# Tuning a minibinder against a loop of a Jiangella DUF306 protein

How do you grip a stretch of protein made largely of small or polar side chains? That is the problem at this site on a DUF306 domain-containing protein from Jiangella. It offers exposed loop backbone, a protruding leucine and a nearby arginine, and any polar group a binder covers needs a partner to replace the water it loses.

Target sequence: MPIISRALTAAGLSTVLLLASCVDGTGRDVEYGLSVVPDLGDLDGRTLAADRIVDPDRDIVPGSRITMSFTTDSVSVDAGCNTLRGRASIDDHELVLDQLASTLQACDDALEEQDRWLTSFLTSRPRFDRTDDDFHLSRDDTEIHLILEDD

Starting minibinder: MRTEYYLSDFGLDPDASDLELQEALRRIFGNPNAEVWRYWDVIDGREAAVVWYDDQPEDEIVVYRQ

In silico complex, binder last:
């Protein structure tokens, strides 16, 4: 009995983990306190466009465009040179991509390297977070920030 | 339907880098009339590329490294 009673108080502590980010004073773009895991079905018919990569050794290749689109169980990625497609799911806040296939177009070395890097990152089960129209895929020191395109 | 090859069937080194292999697959299977797709897999313990054309996705081509 006494063990069960403290569980209610501990449940409040679990809620604190979700709210801790709200206290940073910005109030608007608090990614960790107000962010949610995306529902892939809600993104069906929509496009996410990357606006930057946060990584010590990488940025979006100038002049290229990275986009992602989903259905309930699939992903399509324009990687700048090639298109990637595969199965997609969410597991414990992580984006899980399986059988990620690619087209075989030839491009400049930088764009081909972007394709390979993006494939490696996206299949690493990055954490997927949404705040309004802002999306983040993150793992370790790496993050891709994406914005939901109009309409 | 699955058609199987080895890299050696195309005169390619089984130790070719992933980039070299990707370039070779593009030369061998590239087609101006149909988008070609590639998926990296391990089949029965052997590294392989699974290749198909967008208009015939059920007809898979498998290229083992060795």
């Amino acid at each position: 009995m006494p063990i069960i009673s403290r569980a209610l108080t501990a449940a409040g502590l679990s809620t604190v983990l979700l709210l801790a980010s709200c206290v940073d004073g910005t109030g608007r773009d608090v990614e960790y306190g107000l962010s949610v895991v995306p529902d892939l079905g809600d993104l069906d018919g929509r496009t996410l466009a990357a606006d930057r990569i946060v990584d010590p050794d990488r940025d979006i290749v100038p002049g290229s465009r990275i986009t992602m689109s989903f259905t309930t169980d699939s992903v399509s990625v324009d990687a700048g040179c090639n298109t990637l497609r595969g199965r997609a799911s969410i597991d414990d806040h992580e984006l899980v991509l399986d059988q990620l296939a690619s087209t075989l177009q030839a491009c400049d070395d930088a764009l081909e390297e972007q394709d390979r890097w993006l494939t490696s990152f996206l299949t690493s089960r990055p954490r997927f977070d949404r705040t309004d129209d802002d999306f983040h895929l993150s793992r370790d020191d790496t993050e891709i920030h994406l914005i939901l395109e109009d309409d | 339907m699955r058609t199987e090859y080895y890299l050696s069937d195309f005169g390619l080194d089984p130790d070719a880098s992933d980039l070299e292999l990707q370039e070779a697959l593009r030369r061998i299977f590239g087609n101006p009339n149909a988008e070609v797709w590639r998926y990296w897999d391990v089949i029965d313990g052997r590294e392989a590329a699974v290749v198909w054309y967008d208009d015939q996705p059920e007809d898979e081509i498998v290229v083992y490294r060795q």

All structures and outcomes here were computed, so "stronger" and "weaker" describe predictions, never measured affinities.

The binder has 66 residues, so every higher residue number belongs to the target. At the start, the binder's second strand lay along the target's Gln99–Ala106 loop, its first helix met Leu104, and its Trp37 reached Thr83 and Arg85 on a neighboring target strand. Each candidate was built from, and compared with, the best design so far, called the reference.

## The helix and the second strand

The first candidate combined Gln22→Phe, Arg26→His and Glu35→Leu. In the binder's helix, Gln22 had touched Leu104, while Arg26 lay against Leu104, Gln105 and Ala106 and formed a salt bridge with Glu112. Glu35, in a loop, had rested on Thr103 and hydrogen-bonded to Gln105. Predicted binding was far weaker, and the candidate was dropped. No reliable binding mode emerged, perhaps because the salt bridge and hydrogen bond were removed together.

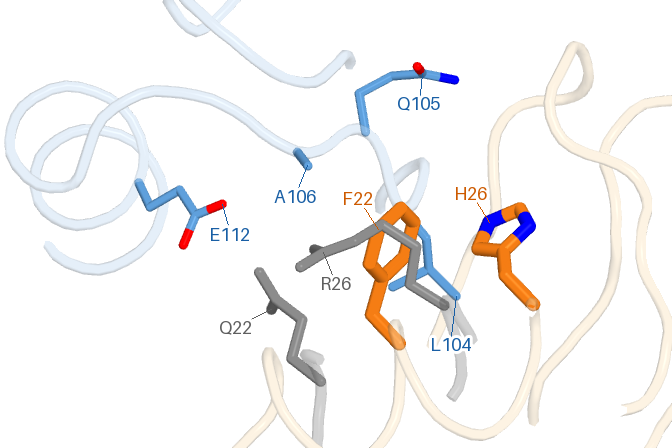
Arg26→His and Gln22→Phe near the target's Leu104, Gln105, Ala106 and Glu112, with the designs superimposed (old side chains gray, new ones orange, target residues blue). In every panel, a dashed line is a polar contact in that particular model; some don't hold up in repeat predictions, and the text doesn't count them.

Next came Ile28→Tyr and Trp37→Phe. The helix residue Ile28 had no lasting target contact, whereas Trp37 covered Thr83, Arg85 and Ala101 through Thr103. This pair came out far behind in the prediction and was set aside. Phe37 kept that patch except for Thr83, and the binder's Tyr39 gained a hydrogen bond to Gln99. Such modest shifts do not explain so large a drop.

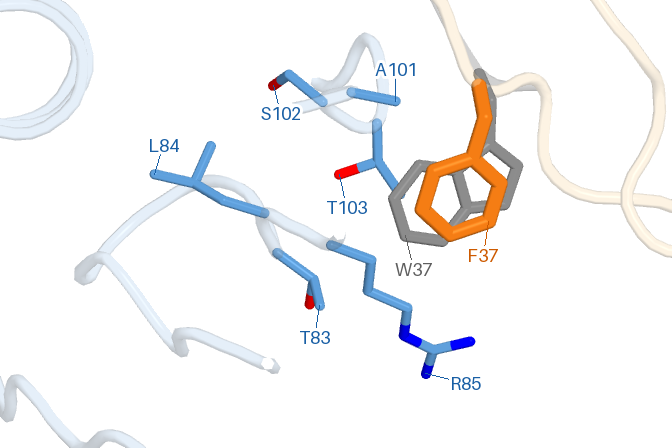
Trp37→Phe beside the target's Thr83, Arg85 and Ala101 through Thr103.

Trp37→Phe was then combined with Arg38→Lys and Tyr52→ its position's first substitution, replacing Trp52. Besides the broad contact of Trp37, this involved Arg38, which paired backbone to backbone with Ser102 and touched Leu104, and Trp52, which met Ala101 from the third strand. The candidate was expected to be a stronger binder, and all three changes entered the reference.

Phe37 again missed Thr83, while Lys38 and Tyr52 preserved their predecessors' contacts. The binder's Asp54 gained a salt bridge with Arg85, although Arg26 lost its bridge to Glu112 and Val36 its backbone hydrogen bond to Leu104. Smaller rings may have settled better together over the tiny Ala101, but no single change can take the credit.

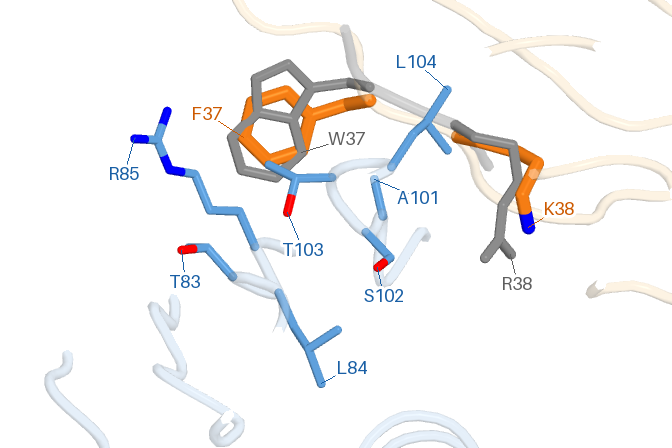
Trp37→Phe and Arg38→Lys along the target's Ala101 through Leu104, with Thr83 and Arg85 nearby.

## Side chains facing Gln99 and Ala101

Another candidate carried Leu25→Tyr, Phe37→Leu and Tyr39→Glu. Leu25 had only grazed Leu104 from the helix, Phe37 covered Arg85 and Ala101 through Thr103, and Tyr39 lay on Gln99 and Ala101. The set was expected to reduce affinity sharply and was discarded. The binder could not be placed with confidence. A charged glutamate is plausibly a poor cover for alanine's methyl group, though the bulkier residue 25 could also have interfered.

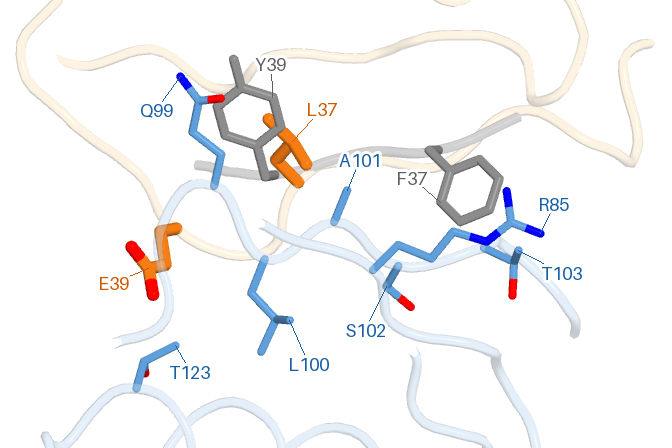
Phe37→Leu and Tyr39→Glu near the target's Arg85 and Gln99 through Thr103, with the designs superimposed.

Arg26→Leu, Phe37→Tyr and Tyr39→Met revisited those two rings. In the reference, Arg26 also hydrogen-bonded to the Leu104 backbone and touched Leu104 and Ala106. Predicted binding fell steeply, so the reference stood. Tyr37 added a hydrogen bond to Arg85 and Met39 still reached Gln99 and Ala101, but Leu26 scarcely reached Leu104. Reduced helix contact may have contributed, as may a flexible methionine replacing a rigid ring.

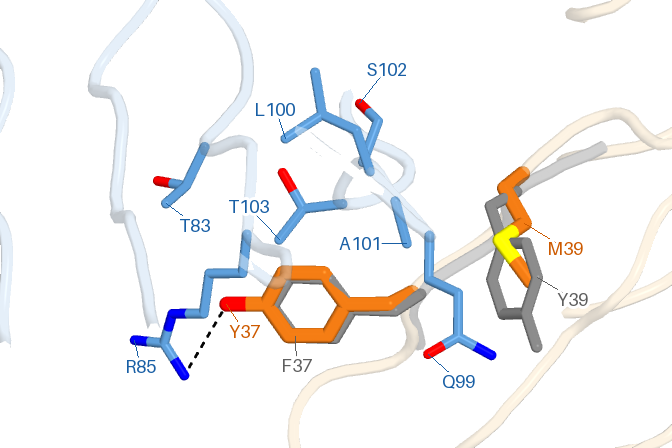
Phe37→Tyr and Tyr39→Met facing the target's Thr83, Arg85 and Gln99 through Thr103.

Glu35→Arg and Tyr39→Phe altered opposite ends of the binder's strand, where Glu35 contacted Thr103 and Gln105, and Tyr39 contacted Gln99 and Ala101. The result was expected to be a weaker binder and was not kept. Phe39 retained the same packing, while Arg35 gave up the glutamate's contacts and sat near the target's Arg85. Repulsion between these positive charges is a reasonable suspect, though the missing tyrosine hydroxyl was not tested alone.

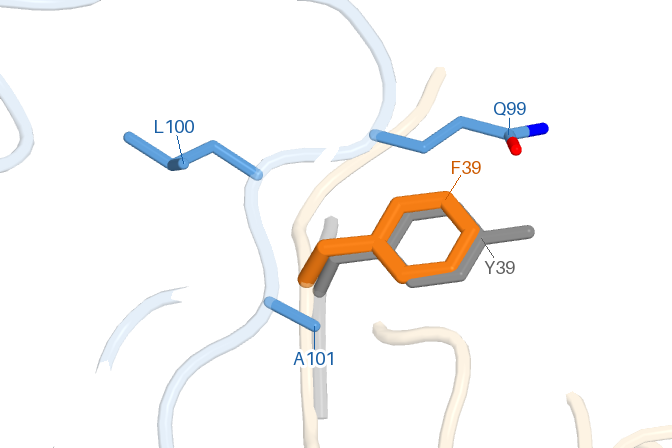
Tyr39→Phe beside the target's Gln99, Leu100 and Ala101.

## Around Leu104 and behind the interface

Leu19→Phe, Val36→Ala and Tyr52→Asn were tried together. Leu19 had brushed Glu112 and Arg116 from the helix, Val36 lay against Leu104, and Tyr52 against Ala101. The candidate landed far behind in the prediction and was rejected, with no dependable bound structure. Shrinking residues 36 and 52 probably stripped nonpolar cover from both target side chains, and alanine and asparagine also tend to support strands less well.

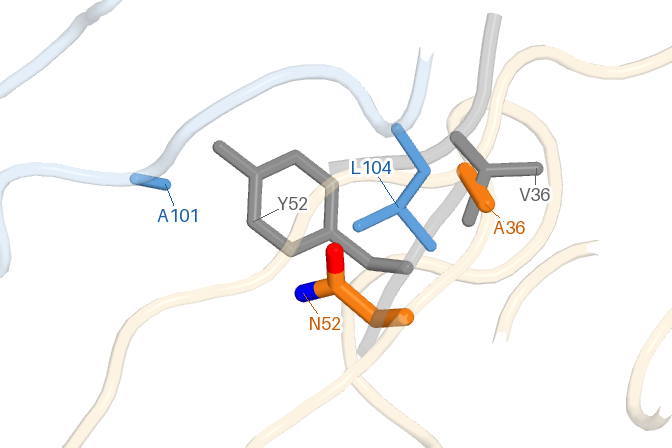
Val36→Ala and Tyr52→Asn near the target's Leu104 and Ala101.

The following candidate paired Gln22→Phe with Tyr52→Leu. Gln22 now both touched Leu104 and hydrogen-bonded to the Gln105 backbone, while Tyr52 covered Ala101. Predicted binding was much weaker, leaving the reference unchanged. As in the earlier Phe22 candidate, the complex had no well-defined arrangement. Phenylalanine cannot supply glutamine's hydrogen bond and may crowd Leu104, but losing the ring at 52 could matter too.

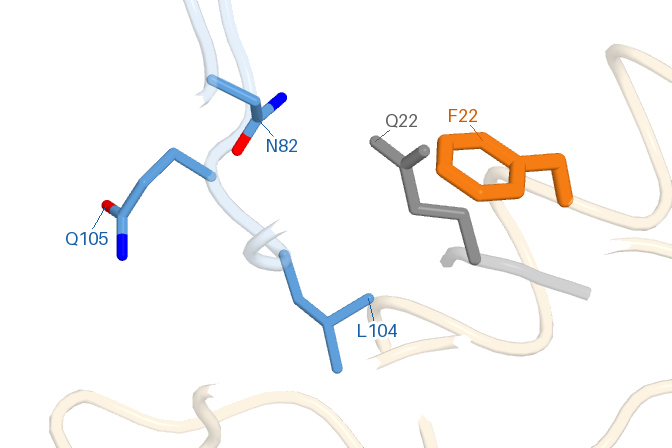
Gln22→Phe near the target's Asn82, Leu104 and Gln105.

Ile28→Tyr and Tyr53→Phe involved a helix residue and a third-strand residue, neither in regular contact with the target. Together they were expected to enhance affinity, and both joined the reference. The new side chains stayed off the target too. Elsewhere, the binder's Asp18 gained contact with Leu104 and Phe37 reached Thr83, while Arg26 lost its hydrogen bond to the Leu104 backbone and its contact with Ala106.

Repacking within the binder may have adjusted how its helix and sheet met the loop. Notably, Tyr28 and Phe37 had fared badly as a pair in the starting design, so their effect appeared to depend on the surrounding residues.

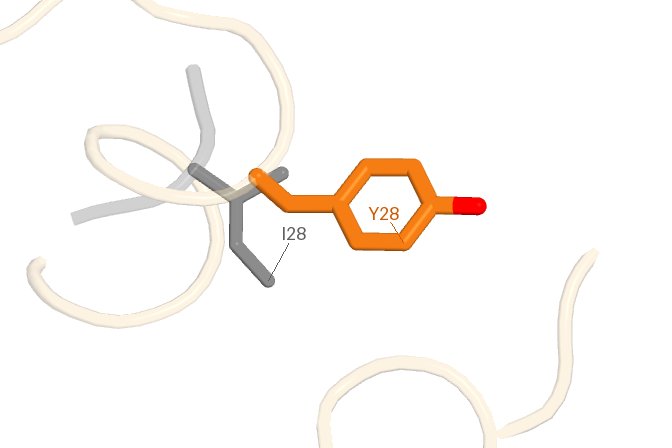
Ile28→Tyr, with the designs superimposed and no target residue close enough to be drawn.

## The strand and its flanking contacts

Glu35→Asp, Tyr39→Ala and Asp54→Asn came next. In this reference, Glu35 rested on Thr103, Tyr39 covered Gln99 and Ala101 with a hydrogen bond to Gln99, and the loop residue Asp54 only skimmed Arg85. These changes were expected to cut affinity substantially and went no further.

Asn54 hydrogen-bonded to Arg85, but Asp35 made only glancing contact with Thr103 and Gln105. Ala39 touched Ala101 but not Gln99, and the binder's Tyr52 came away from Ala101. Removing the ring at 39 likely loosened this whole end of the interface.

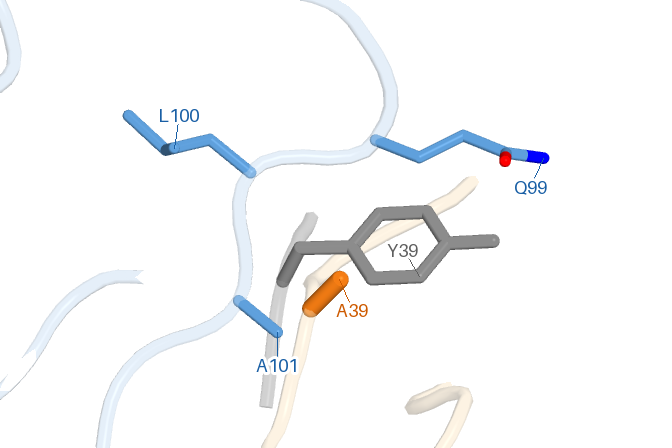
Tyr39→Ala opposite the target's Gln99, Leu100 and Ala101.

A further candidate combined Asp18→Ala, Phe37→Tyr and Lys38→Phe. Asp18 and Lys38 had both touched Leu104, Lys38 paired with the Ser102 backbone, and Phe37 spanned Thr83, Arg85 and Ala101 through Thr103. It was expected to be a much weaker binder and was abandoned. All those contacts survived, and Tyr37 again hydrogen-bonded to Arg85, but the binder's Val36 lost Leu104. The bulky Phe38 may have disturbed packing around that leucine. In neither Tyr37 candidate did the added bond bring a net gain.

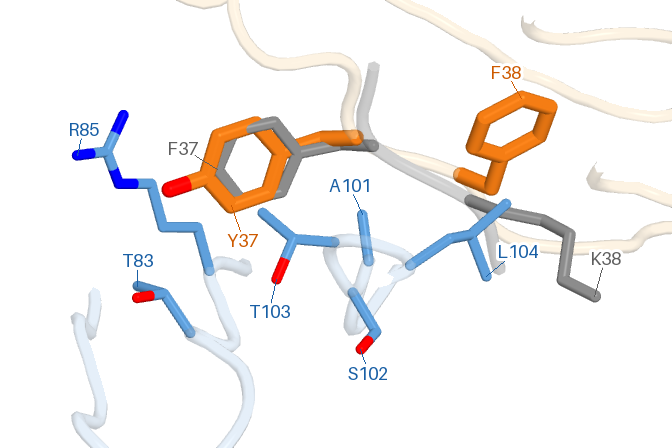
Phe37→Tyr and Lys38→Phe beside the target's Thr83, Arg85 and Ala101 through Leu104.

In the helix, Asp18→Leu and Leu19→Ile replaced residues lying against Leu104 and Ala106, respectively. Predicted binding was weaker, and neither change was retained. Both new residues kept the same partners, so the contacts leave the decline unexplained. The helix might have suffered from losing an aspartate near its start or gaining a β-branched isoleucine.

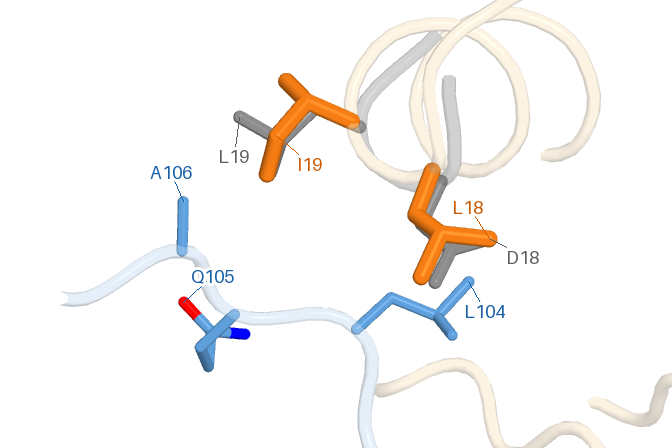
Asp18→Leu and Leu19→Ile near the target's Leu104, Gln105 and Ala106.

Glu35→Asp and Phe37→Leu trimmed the glutamate on Thr103 and the ring spanning Thr83, Arg85 and Ala101 through Thr103. The candidate came out about level in the prediction, and the reference stayed. Asp35 merely brushed Gln105, while Leu37 held everything except Thr83. A nonpolar side chain apparently sufficed at 37 without being aromatic. This also suggests that the other changes drove the earlier losses involving Leu37 or Asp35, although the backgrounds differed.

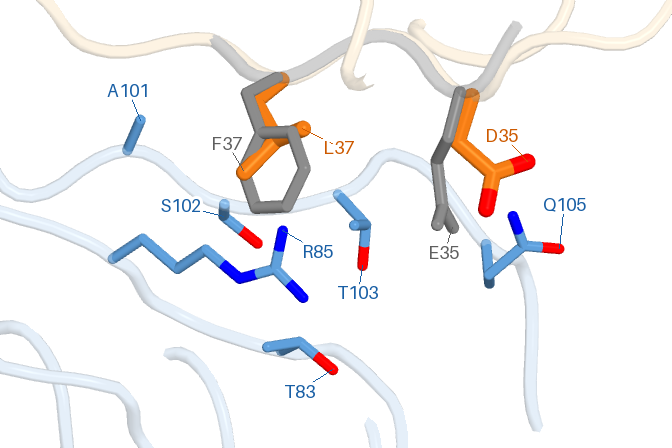
Phe37→Leu and Glu35→Asp near the target's Thr83, Arg85, Ala101 through Thr103, and Gln105.

## Binder loops and the rim of the site

Glu35→Met, Tyr39→Asn and Glu60→Pro affected the Thr103 contact, the ring on Gln99 and Ala101, and a fourth-strand residue that grazed Gln99. Predicted binding dropped markedly, and the candidate was passed over. It had no credible docked position. Asparagine offers much less surface than tyrosine, and proline lacks the backbone NH used in strand pairing, so both interface and fold may have suffered.

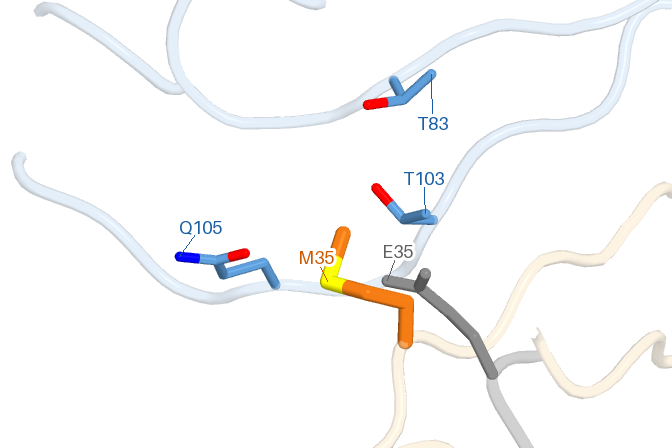
Glu35→Met near the target's Thr83, Thr103 and Gln105.

Pro14→Ala, Glu23→Asp and Asn31→Lys changed two loop positions and a helix position, none with a persistent target contact. Predicted binding was essentially unchanged, and the reference was kept. The replacements also stayed clear of the target, consistent with tolerant positions outside the interface.

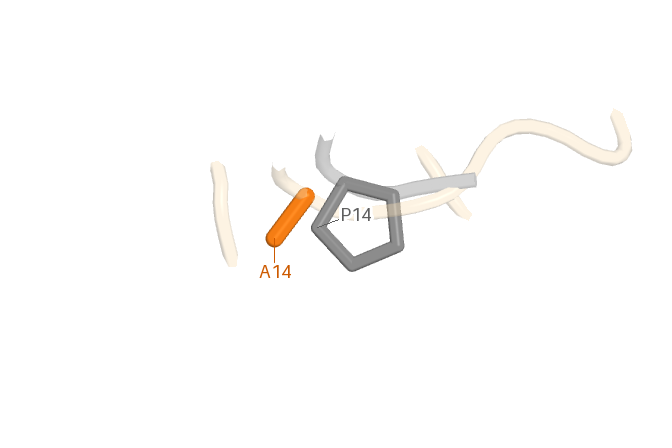
Pro14→Ala, with no target residue near enough to be shown.

Leu19→Val, Glu35→Ala and Asp54→Tyr replaced side chains that met Ala106, Thr103 and, faintly, Arg85. This combination finished well behind in the prediction and was not adopted. Its placement on the target was uncertain. Shorter side chains may have given up edge contacts, while removing two acids could have made the binder less attractive to Arg85.

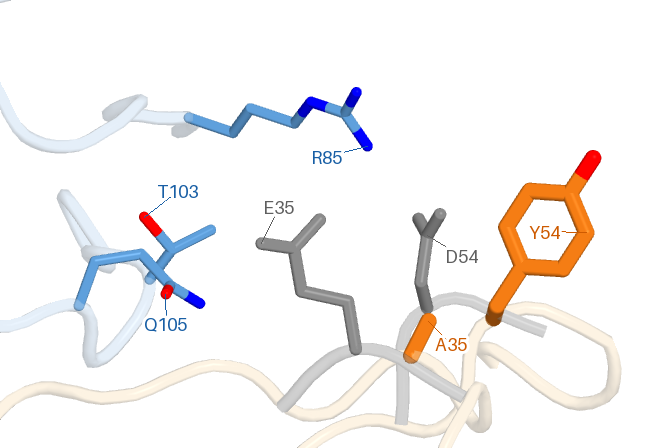
Asp54→Tyr and Glu35→Ala near the target's Arg85, Thr103 and Gln105, with the designs superimposed.

Lys38→Asn and Tyr39→Trp altered the residue that paired with Ser102 and touched Leu104, along with its neighbor on Gln99 and Ala101. The pair was expected to reduce affinity greatly and was left out. No convincing complex formed in the model. Asparagine may have been too short to cover Leu104 or poorly suited to the strand, and tryptophan may have been too large for the tyrosine's place.

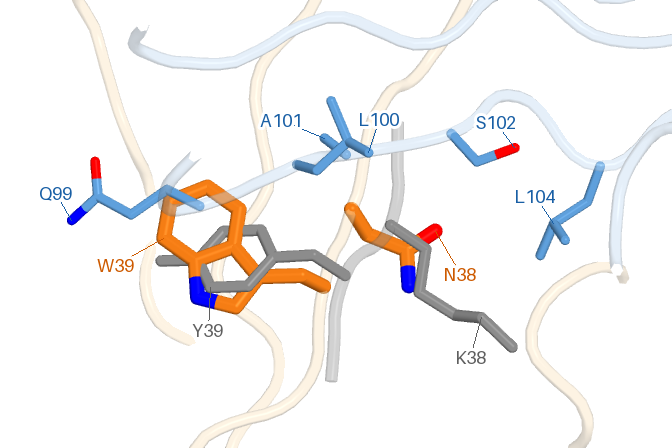
Lys38→Asn and Tyr39→Trp along the target's Gln99 through Ser102 and Leu104.

## The whole interface

The best design carried Ile28→Tyr, Trp37→Phe, Arg38→Lys, Trp52→Tyr and Tyr53→Phe. Its interface was modelled with confidence, and its predicted binding was far stronger than that of the starting design.

Final sequence: MRTEYYLSDFGLDPDASDLELQEALRRYFGNPNAEVFKYWDVIDGREAAVVYFDDQPEDEIVVYRQ

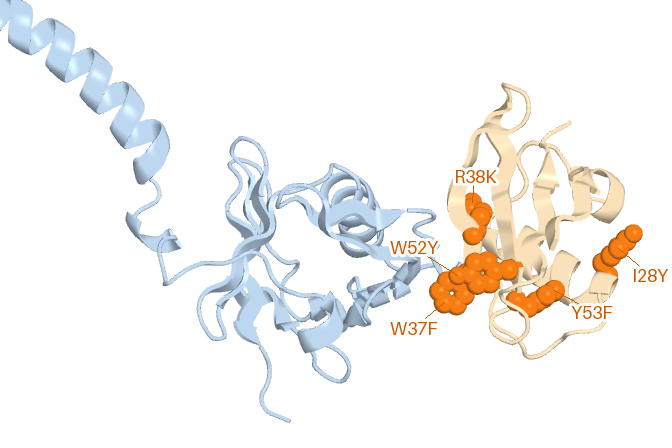
The final complex, with the target pale blue, the binder pale orange and side chains that differ from the start as orange spheres.

The predictions favor a binder strand laid along the target loop, with residue 38 pairing with the Ser102 backbone and offering a long side chain, such as lysine, to Leu104. Residue 37 should be nonpolar, either phenylalanine or leucine, over Arg85 and Ala101 through Thr103. Tyrosines at 39 and 52 suit Ala101, with Tyr39 also hydrogen-bonding to Gln99. Val36, Gln22 and Asp18 complete the enclosure of Leu104, while Leu19 covers Ala106 and an acidic residue 35 sits at the edge near Thr103.

The same predictions argue against bulky rings at 22 or 38, a positive charge at 35 near Arg85, and small or charged replacements for the tyrosines. Extra hydrogen bonds to Arg85 did not rescue candidates that lost packing elsewhere. Since every candidate bundled changes, these preferences remain inferences, and they are best tested alongside supporting positions such as 28 and 53, which can matter without touching the target.